User: A lone phenylalanine sits in the mostly helical site on this target, a transposase IS200-like domain-containing protein from a viral metagenome. What does a 63-residue minibinder need to fit there?

Target sequence: MSADHIHFFLNLRDHIKLYHWQTHIYARHIATDKMLETFEKSIDSFVEIYIGKYGRPKITGKNAEITLHNLTEPGVIRVINAAIKYLQGPLTKSLKAAADTDLINIRDEMIAELNQLLYLFTLH

Starting binder: MKSRKEQVREAIEEAKRLAEKVGADYAEFLFKVALADLDDEEYLRALRKYIRALREKERRQAQ

Modelled complex:
């Protein structure tokens, strides 16, 4: 379970970074640059706290691989929306409501960062 | 006659309902498919394939 979440974080981060380089929309180039700066810190905090509580996951099988995809402008928006649903569903299922309020707070910050990115994508 | 976009929306809702029923995480599927950056027709096919897999899981759970 936790190796799946690490894979999700790295996969999302890598694809947003690739999109940041590939986009022809300057406003989105800037918006993703700022998002990645804060989101990297959020990922690091979440993973370190999780490891401190539950141990280091072993990365094996499919979780050892990331396949890079070129994203269109509509495609990246679908990816960001899907990432929000992952944070709300699968990620949250791994957390204990009482014991993991700290991780839930970081998850909420991640969701906020992604929603803010979607807002910035409406600007030009 | 339903548009492709409307058919996609309906398939998403059916997939969510079935996934909840069988205890599967729809969001894991959604993230994987979103990365493939499919057009609406391919996306609908992927959703329908996923719905068939969920119905198969439902049948096995009923046994």
């Amino acid at each position: 379970m936790s190796a799946d979440h690490i894979h999700f974080f790295l996969n999302l981060r890598d694809h947003i970074k690739l999109y940041h380089w590939q986009t022809h929309i300057y406003a989105r180039h800037i918006a993703t640059d700022k998002m990645l700066e804060t989101f990297e810190k959020s990922i690091d905090s979440f993973v370190e706290i999780y490891i401190g509580k539950y141990g280091r996951p072993k990365i094996t099988g499919k979780n050892a691989e990331i396949t890079l995809h070129n994203l269109t402008e509509p495609g990246v928006i679908r990816v960001i929306n899907a990432a929000i649903k992952y944070l709300q569903g699968p990620l949250t299922k791994s957390l204990k409501a009482a014991a993991d309020t700290d991780l839930i707070n970081i998850r909420d910050e991640m969701i906020a960062e992604l929603n803010q990115l979607l807002y910035l994508f409406t600007l030009h | 006659m339903k548009s492709r976009k409307e058919q996609v929306r309906e398939a998403i809702e059916e997939a969510k309902r079935l996934a909840e029923k069988v205890g599967a995480d729809y969001a894991e599927f959604l993230f994987k498919v979103a990365l493939a950056d499919l057009d609406d027709e391919e996306y609908l096919r992927a959703l329908r394939k996923y719905i068939r897999a969920l119905r198969e899981k439902e049948r096995r759970q009923a046994q």

Advisor: The structures and binding effects here are model predictions, and experiments might show something different. The binder meets the site with its second helix and the flanking loops. Each trial makes a substitution in the reference, meaning the best design so far, and is compared with it.

User: The binder's Ala36, in that helix, only grazes the target's His69. How does methionine in place of Ala36 look for binding?

Advisor: Promising: predicted binding improves, and Met36 joins the reference. It too only grazes His69, so the contacts don't explain the gain.

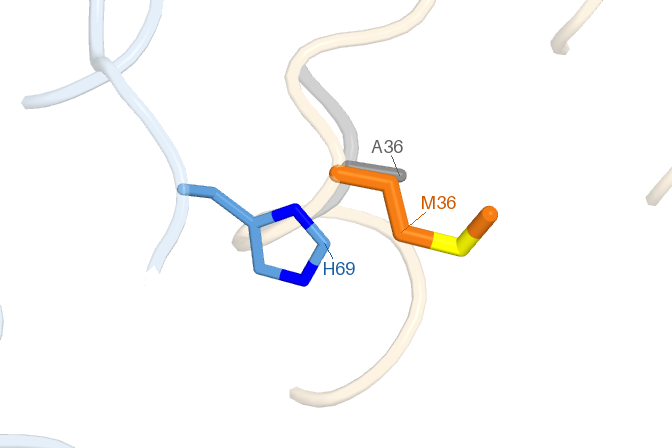
Methionine in place of Ala36 beside the target's His69, with the old side chain gray, the new one orange and target residues blue. These views use one predicted model apiece and draw its polar contacts as dashes; only those that persist from model to model count as bonds in the text.

User: The binder's loop residue Asp37 rests against the target's Leu71 and Thr72, hydrogen-bonds to Thr72's backbone and side chain, and forms a salt bridge with Arg78. Would glutamate in place of Asp37 be a step backward?

Advisor: Yes, predicted binding worsens sharply, and no reliable pose emerges. The charge is unchanged, so the extra length probably spoils the hydrogen-bond geometry.

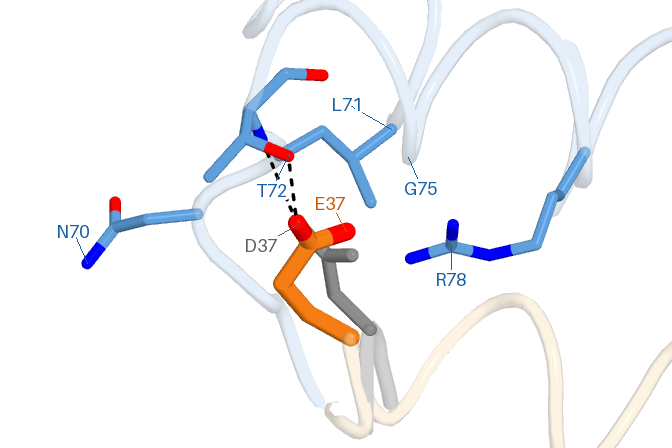
Glutamate in place of Asp37, with the target's Leu71, Thr72 and Arg78.

User: Does arginine in place of Asp37, at those same contacts, strengthen the binder's hold?

Advisor: No, modelled binding gets much weaker, so Asp37 stays. The binder's placement is uncertain, but a long, positive side chain would likely repel the target's Arg78 and lose the bonds to Thr72.

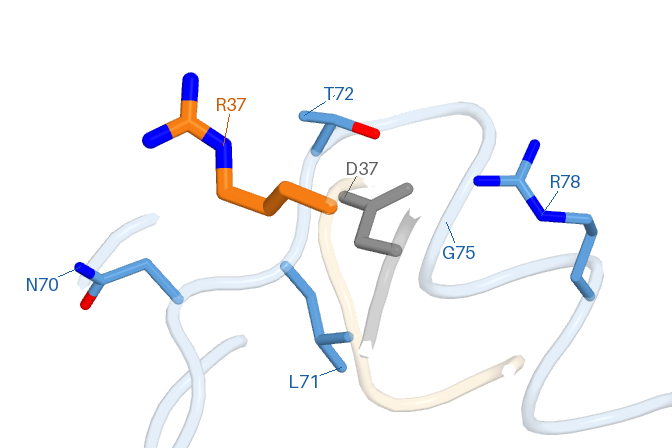
Arginine in place of Asp37, with the target's Leu71, Thr72 and Arg78.

User: The binder's Phe31, in the second helix, nestles among the target's Phe8, Asn11, Leu12, Ala82 and Ala83. How does glutamine in place of Phe31 look?

Advisor: Poor; predicted binding deteriorates greatly, with no dependable pose. A polar amide presumably suits this largely hydrophobic pocket badly.

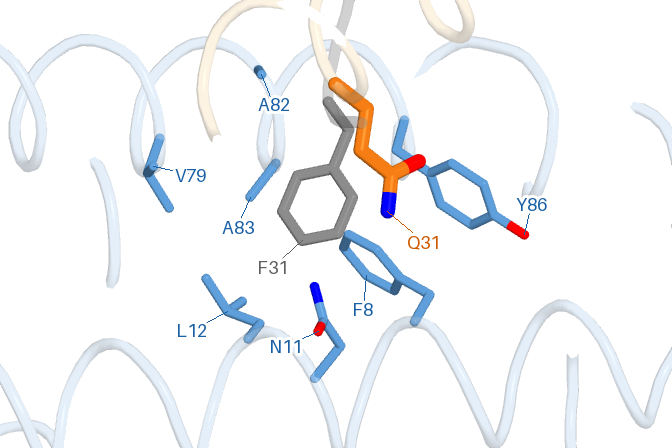
Glutamine in place of Phe31, with the target's Phe8, Asn11, Leu12, Ala82 and Ala83.

User: Next door, the binder's Leu30 lies against the target's Ala82 and Lys85. Would glutamate in place of Leu30 be a step backward?

Advisor: No, a predicted step forward, and Glu30 enters the reference. It forms a salt bridge with Lys85, probably benefiting from a charge that leucine cannot pair with. Elsewhere, the binder's Asp25 gains packing against the target's Lys93, while the binder's Phe31 loses touch with the target's Asn11.

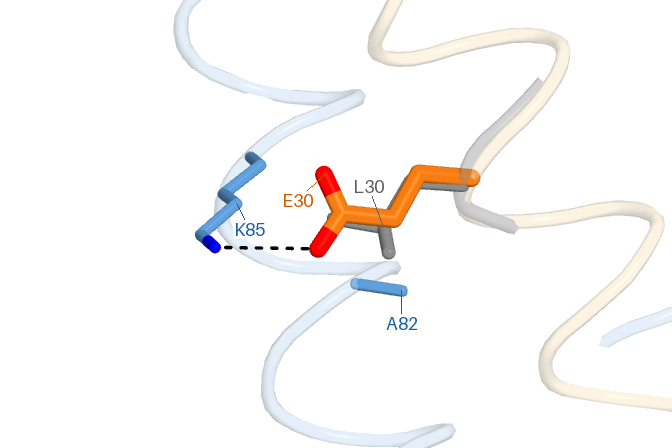
Glutamate in place of Leu30, with the target's Ala82 and Lys85.

User: That leaves Phe31 touching the target's Phe8, Leu12, Ala82 and Ala83. Does leucine in place of Phe31 strengthen the hold?

Advisor: No, computed binding gets far weaker. Leucine reaches only Phe8 and Ala82, which suggests that a hydrophobic side chain must also fill the pocket.

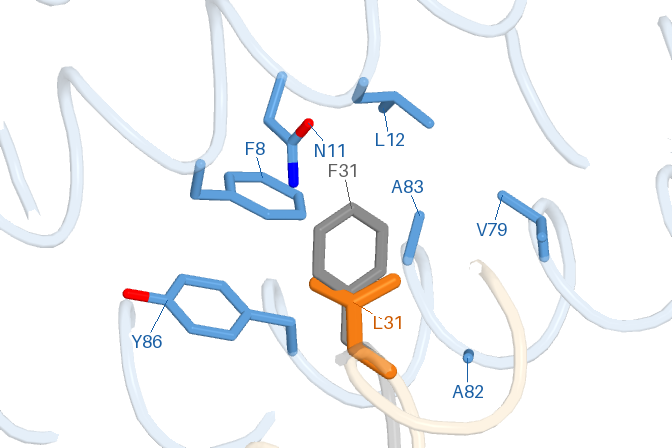
Leucine in place of Phe31, with the target's Phe8, Leu12, Ala82 and Ala83.

User: A helical turn along, the binder's Ala34 currently touches the target's Val79. How does glutamate in place of Ala34 look?

Advisor: Promising: modelled binding improves, and the reference takes on Glu34. It lies along the target's Arg78, Val79 and Ala82 and forms a salt bridge with Arg78, so both reach and charge plausibly help. The binder's Glu30 and Phe31 also pick up contact with the target's Ala82 and Asn11, respectively.

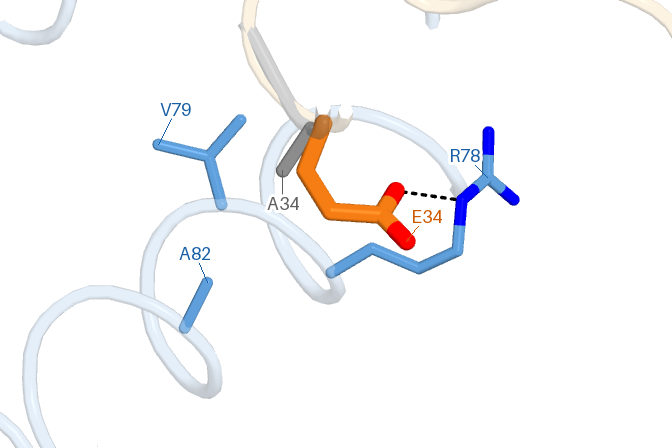
Glutamate in place of Ala34, with the target's Arg78, Val79 and Ala82.

User: In this reference, the binder's Met36 sits against the target's His69. Would serine in place of Met36 be a step backward?

Advisor: Yes, predicted binding worsens, so Met36 stays. Serine only brushes His69, and the binder's Asp37 loses its packing against the target's Thr72. The longer methionine may help seat this end of the helix.

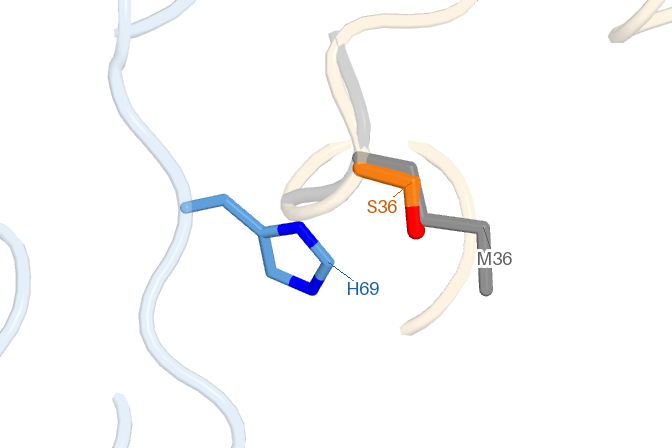
Serine in place of Met36, with the target's His69.

User: The binder's Glu34 pairs with the target's Arg78 and touches Val79 and Ala82. Does tyrosine in place of Glu34 strengthen the hold?

Advisor: No, binding is expected to be much weaker. Tyrosine touches the same residues without the salt bridge, and the binder's Glu30 loses packing against the target's Ala82 and Lys85. Lost charge and added bulk probably both cost something.

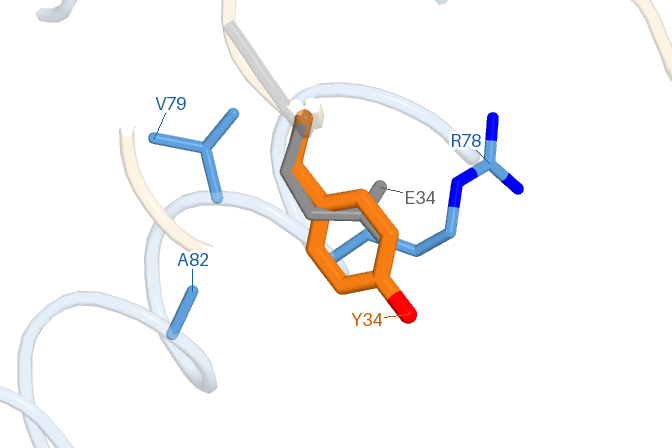
Tyrosine in place of Glu34, with the target's Arg78, Val79 and Ala82.

User: The binder's Glu30 rests on the target's Ala82 and Lys85, with a salt bridge to the lysine. How does aspartate in place of Glu30 look?

Advisor: Poor; computed binding deteriorates. Aspartate scarcely reaches either residue and the salt bridge disappears, so the shorter acid apparently cannot span the gap.

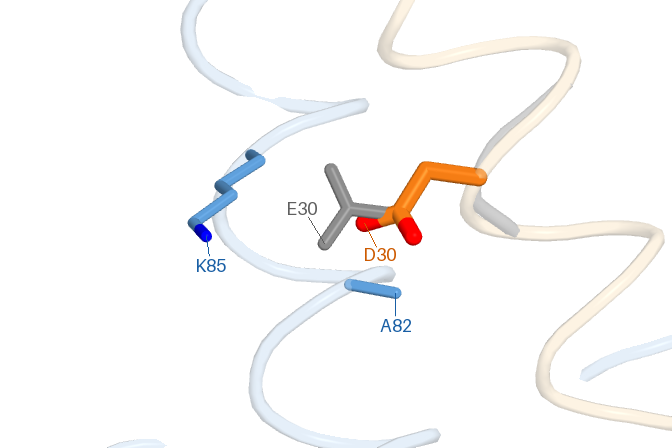
Aspartate in place of Glu30, with the target's Ala82 and Lys85.

User: Back where the binder meets the target's Arg78, Val79 and Ala82, would tryptophan in place of Glu34 be a step backward?

Advisor: Yes, a large one in the predictions, so Glu34 stays. Tryptophan keeps those neighbors but gives up the salt bridge. Packing is also lost between the binder's Glu30 and the target's Ala82 and Lys85, and between the binder's Asp37 and the target's Leu71. As with tyrosine, a bulky neutral ring seems to unsettle nearby contacts.

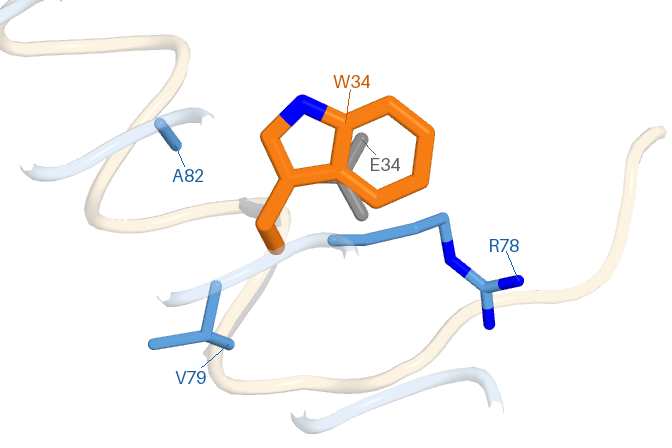
Tryptophan in place of Glu34, with the target's Arg78, Val79 and Ala82.

User: The reference's Phe31 touches the target's Phe8, Asn11, Leu12, Ala82 and Ala83. Does isoleucine in place of Phe31 strengthen the hold?

Advisor: No, predicted binding gets far weaker, and the binder cannot be placed with confidence. A smaller, branched side chain is probably a poor match for the space the flat ring occupies.

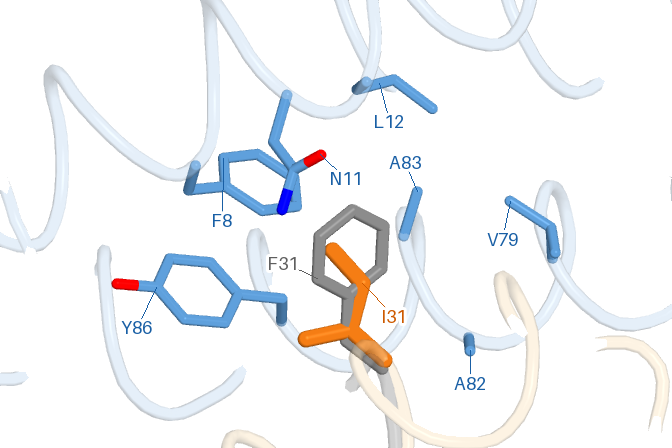
Isoleucine in place of Phe31, laid onto the reference's pose, with the target's Phe8, Asn11, Leu12, Ala82 and Ala83.

User: In that same pocket, how does valine in place of Phe31 look?

Advisor: Poor; modelled binding deteriorates steeply. Valine contacts only the target's Phe8 and Ala82, likely leaving much of the pocket empty.

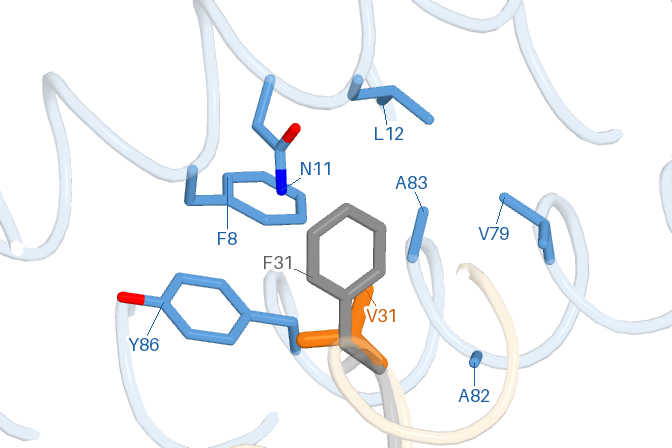
Valine in place of Phe31, with the target's Phe8, Asn11, Leu12, Ala82 and Ala83.

User: Now that the binder carries Glu34 and its ring reaches the target's Asn11 again, would leucine in place of Phe31 be a step backward?

Advisor: Yes, predicted binding again worsens greatly, so Phe31 stays. Leucine still meets only the target's Phe8 and Ala82, and the binder's Asp37 slips off the target's Leu71. The same result in both backgrounds points to the ring's size and shape.

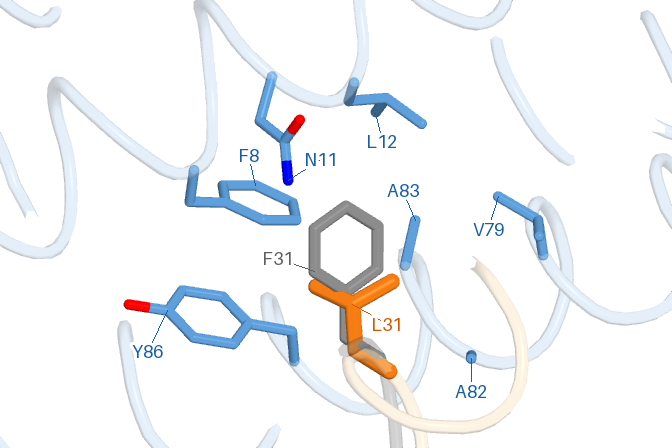
Leucine in place of Phe31, with the target's Phe8, Asn11, Leu12, Ala82 and Ala83.

User: The binder's Leu35, also in the second helix, leans on the target's His15 and Val79. Does tyrosine in place of Leu35 strengthen the hold?

Advisor: No, computed binding gets much weaker, and Leu35 is kept. The binder adopts a different pose, where tyrosine hydrogen-bonds to the target's His7 and Asn11 and lies against His7, Phe8 and Tyr86. The ring may not fit where leucine sits, and its new contacts apparently don't make up for the move.

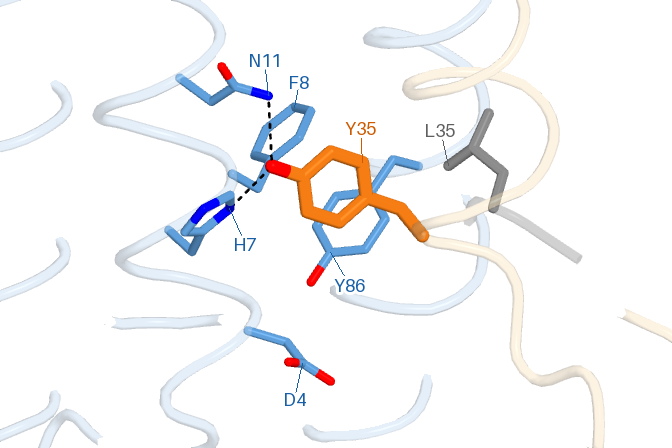
Tyrosine in place of Leu35, with the old binder laid onto the new pose beside the target's His7, Phe8, Asn11 and Tyr86.

User: Early in that helix, the binder's Ala27 tucks against the target's Lys85 and Pro90. How does tryptophan in place of Ala27 look?

Advisor: Poor; predicted binding deteriorates, so Ala27 remains. Tryptophan touches the same residues, but the binder's Glu30 loses its salt bridge to the target's Lys85 and its packing against Ala82 and Lys85. The large ring probably crowds out that pairing.

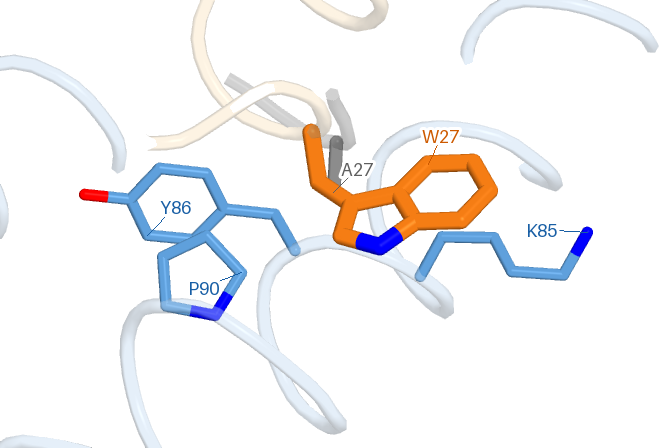
Tryptophan in place of Ala27, with the target's Lys85, Tyr86 and Pro90.

User: The reference's Glu30 still touches the target's Ala82 and pairs with Lys85. Would tryptophan in place of Glu30 be a step backward?

Advisor: Yes, modelled binding worsens severely. There is no trustworthy pose to read contacts from, but tryptophan cannot form the salt bridge and may be too bulky where leucine and glutamate fit.

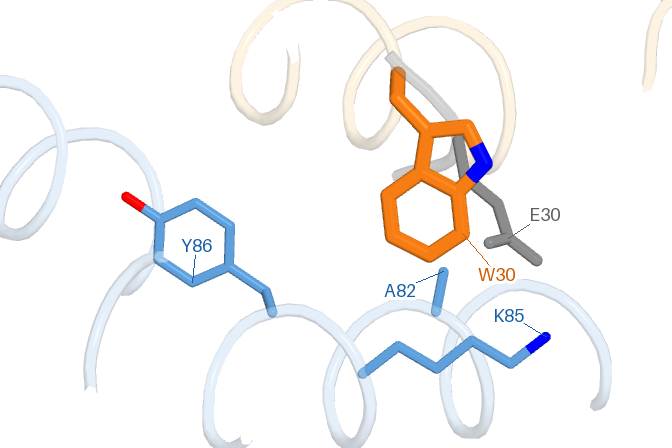
Tryptophan in place of Glu30, with the target's Ala82, Lys85 and Tyr86.

User: Which design ranks highest overall?

Advisor: The one with glutamate in place of Leu30, glutamate in place of Ala34 and methionine in place of Ala36. Its predicted binding is far better than the starting design's, and its interface is modelled with confidence.

Final binder: MKSRKEQVREAIEEAKRLAEKVGADYAEFEFKVELMDLDDEEYLRALRKYIRALREKERRQAQ

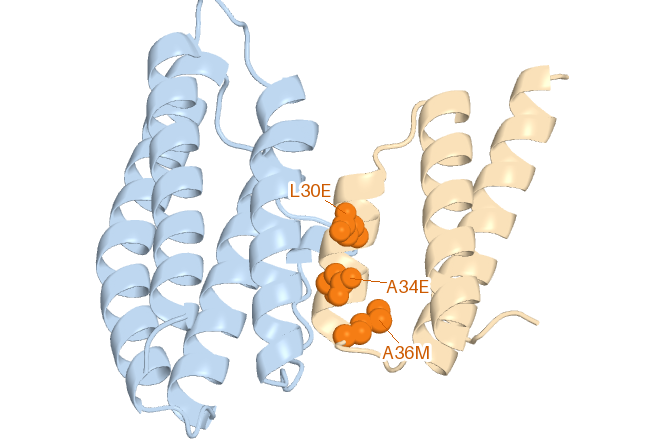
The whole final complex, with the target pale blue, the binder pale orange and the side chains that differ from the start as orange spheres.

User: So what does this target want from a binder?

Advisor: The predictions favor a filled hydrophobic pocket with acids of suitable length nearby. The binder's Phe31 occupies the pocket around the target's Phe8, Leu12 and Ala83, and its Leu35 covers the target's His15 and Val79. Glutamates at binder positions 30 and 34 pair with the target's Lys85 and Arg78, while the shorter aspartate at 37 engages the target's Thr72 and Arg78. Methionine is preferred at binder position 36, and a small alanine at 27.

On the binder, the predictions argue against smaller or polar side chains at 31, bulky aromatics at 27, 30, 34 and 35, and serine at 36. They also disfavor shortening the acid at 30, and lengthening the one at 37 or reversing its charge.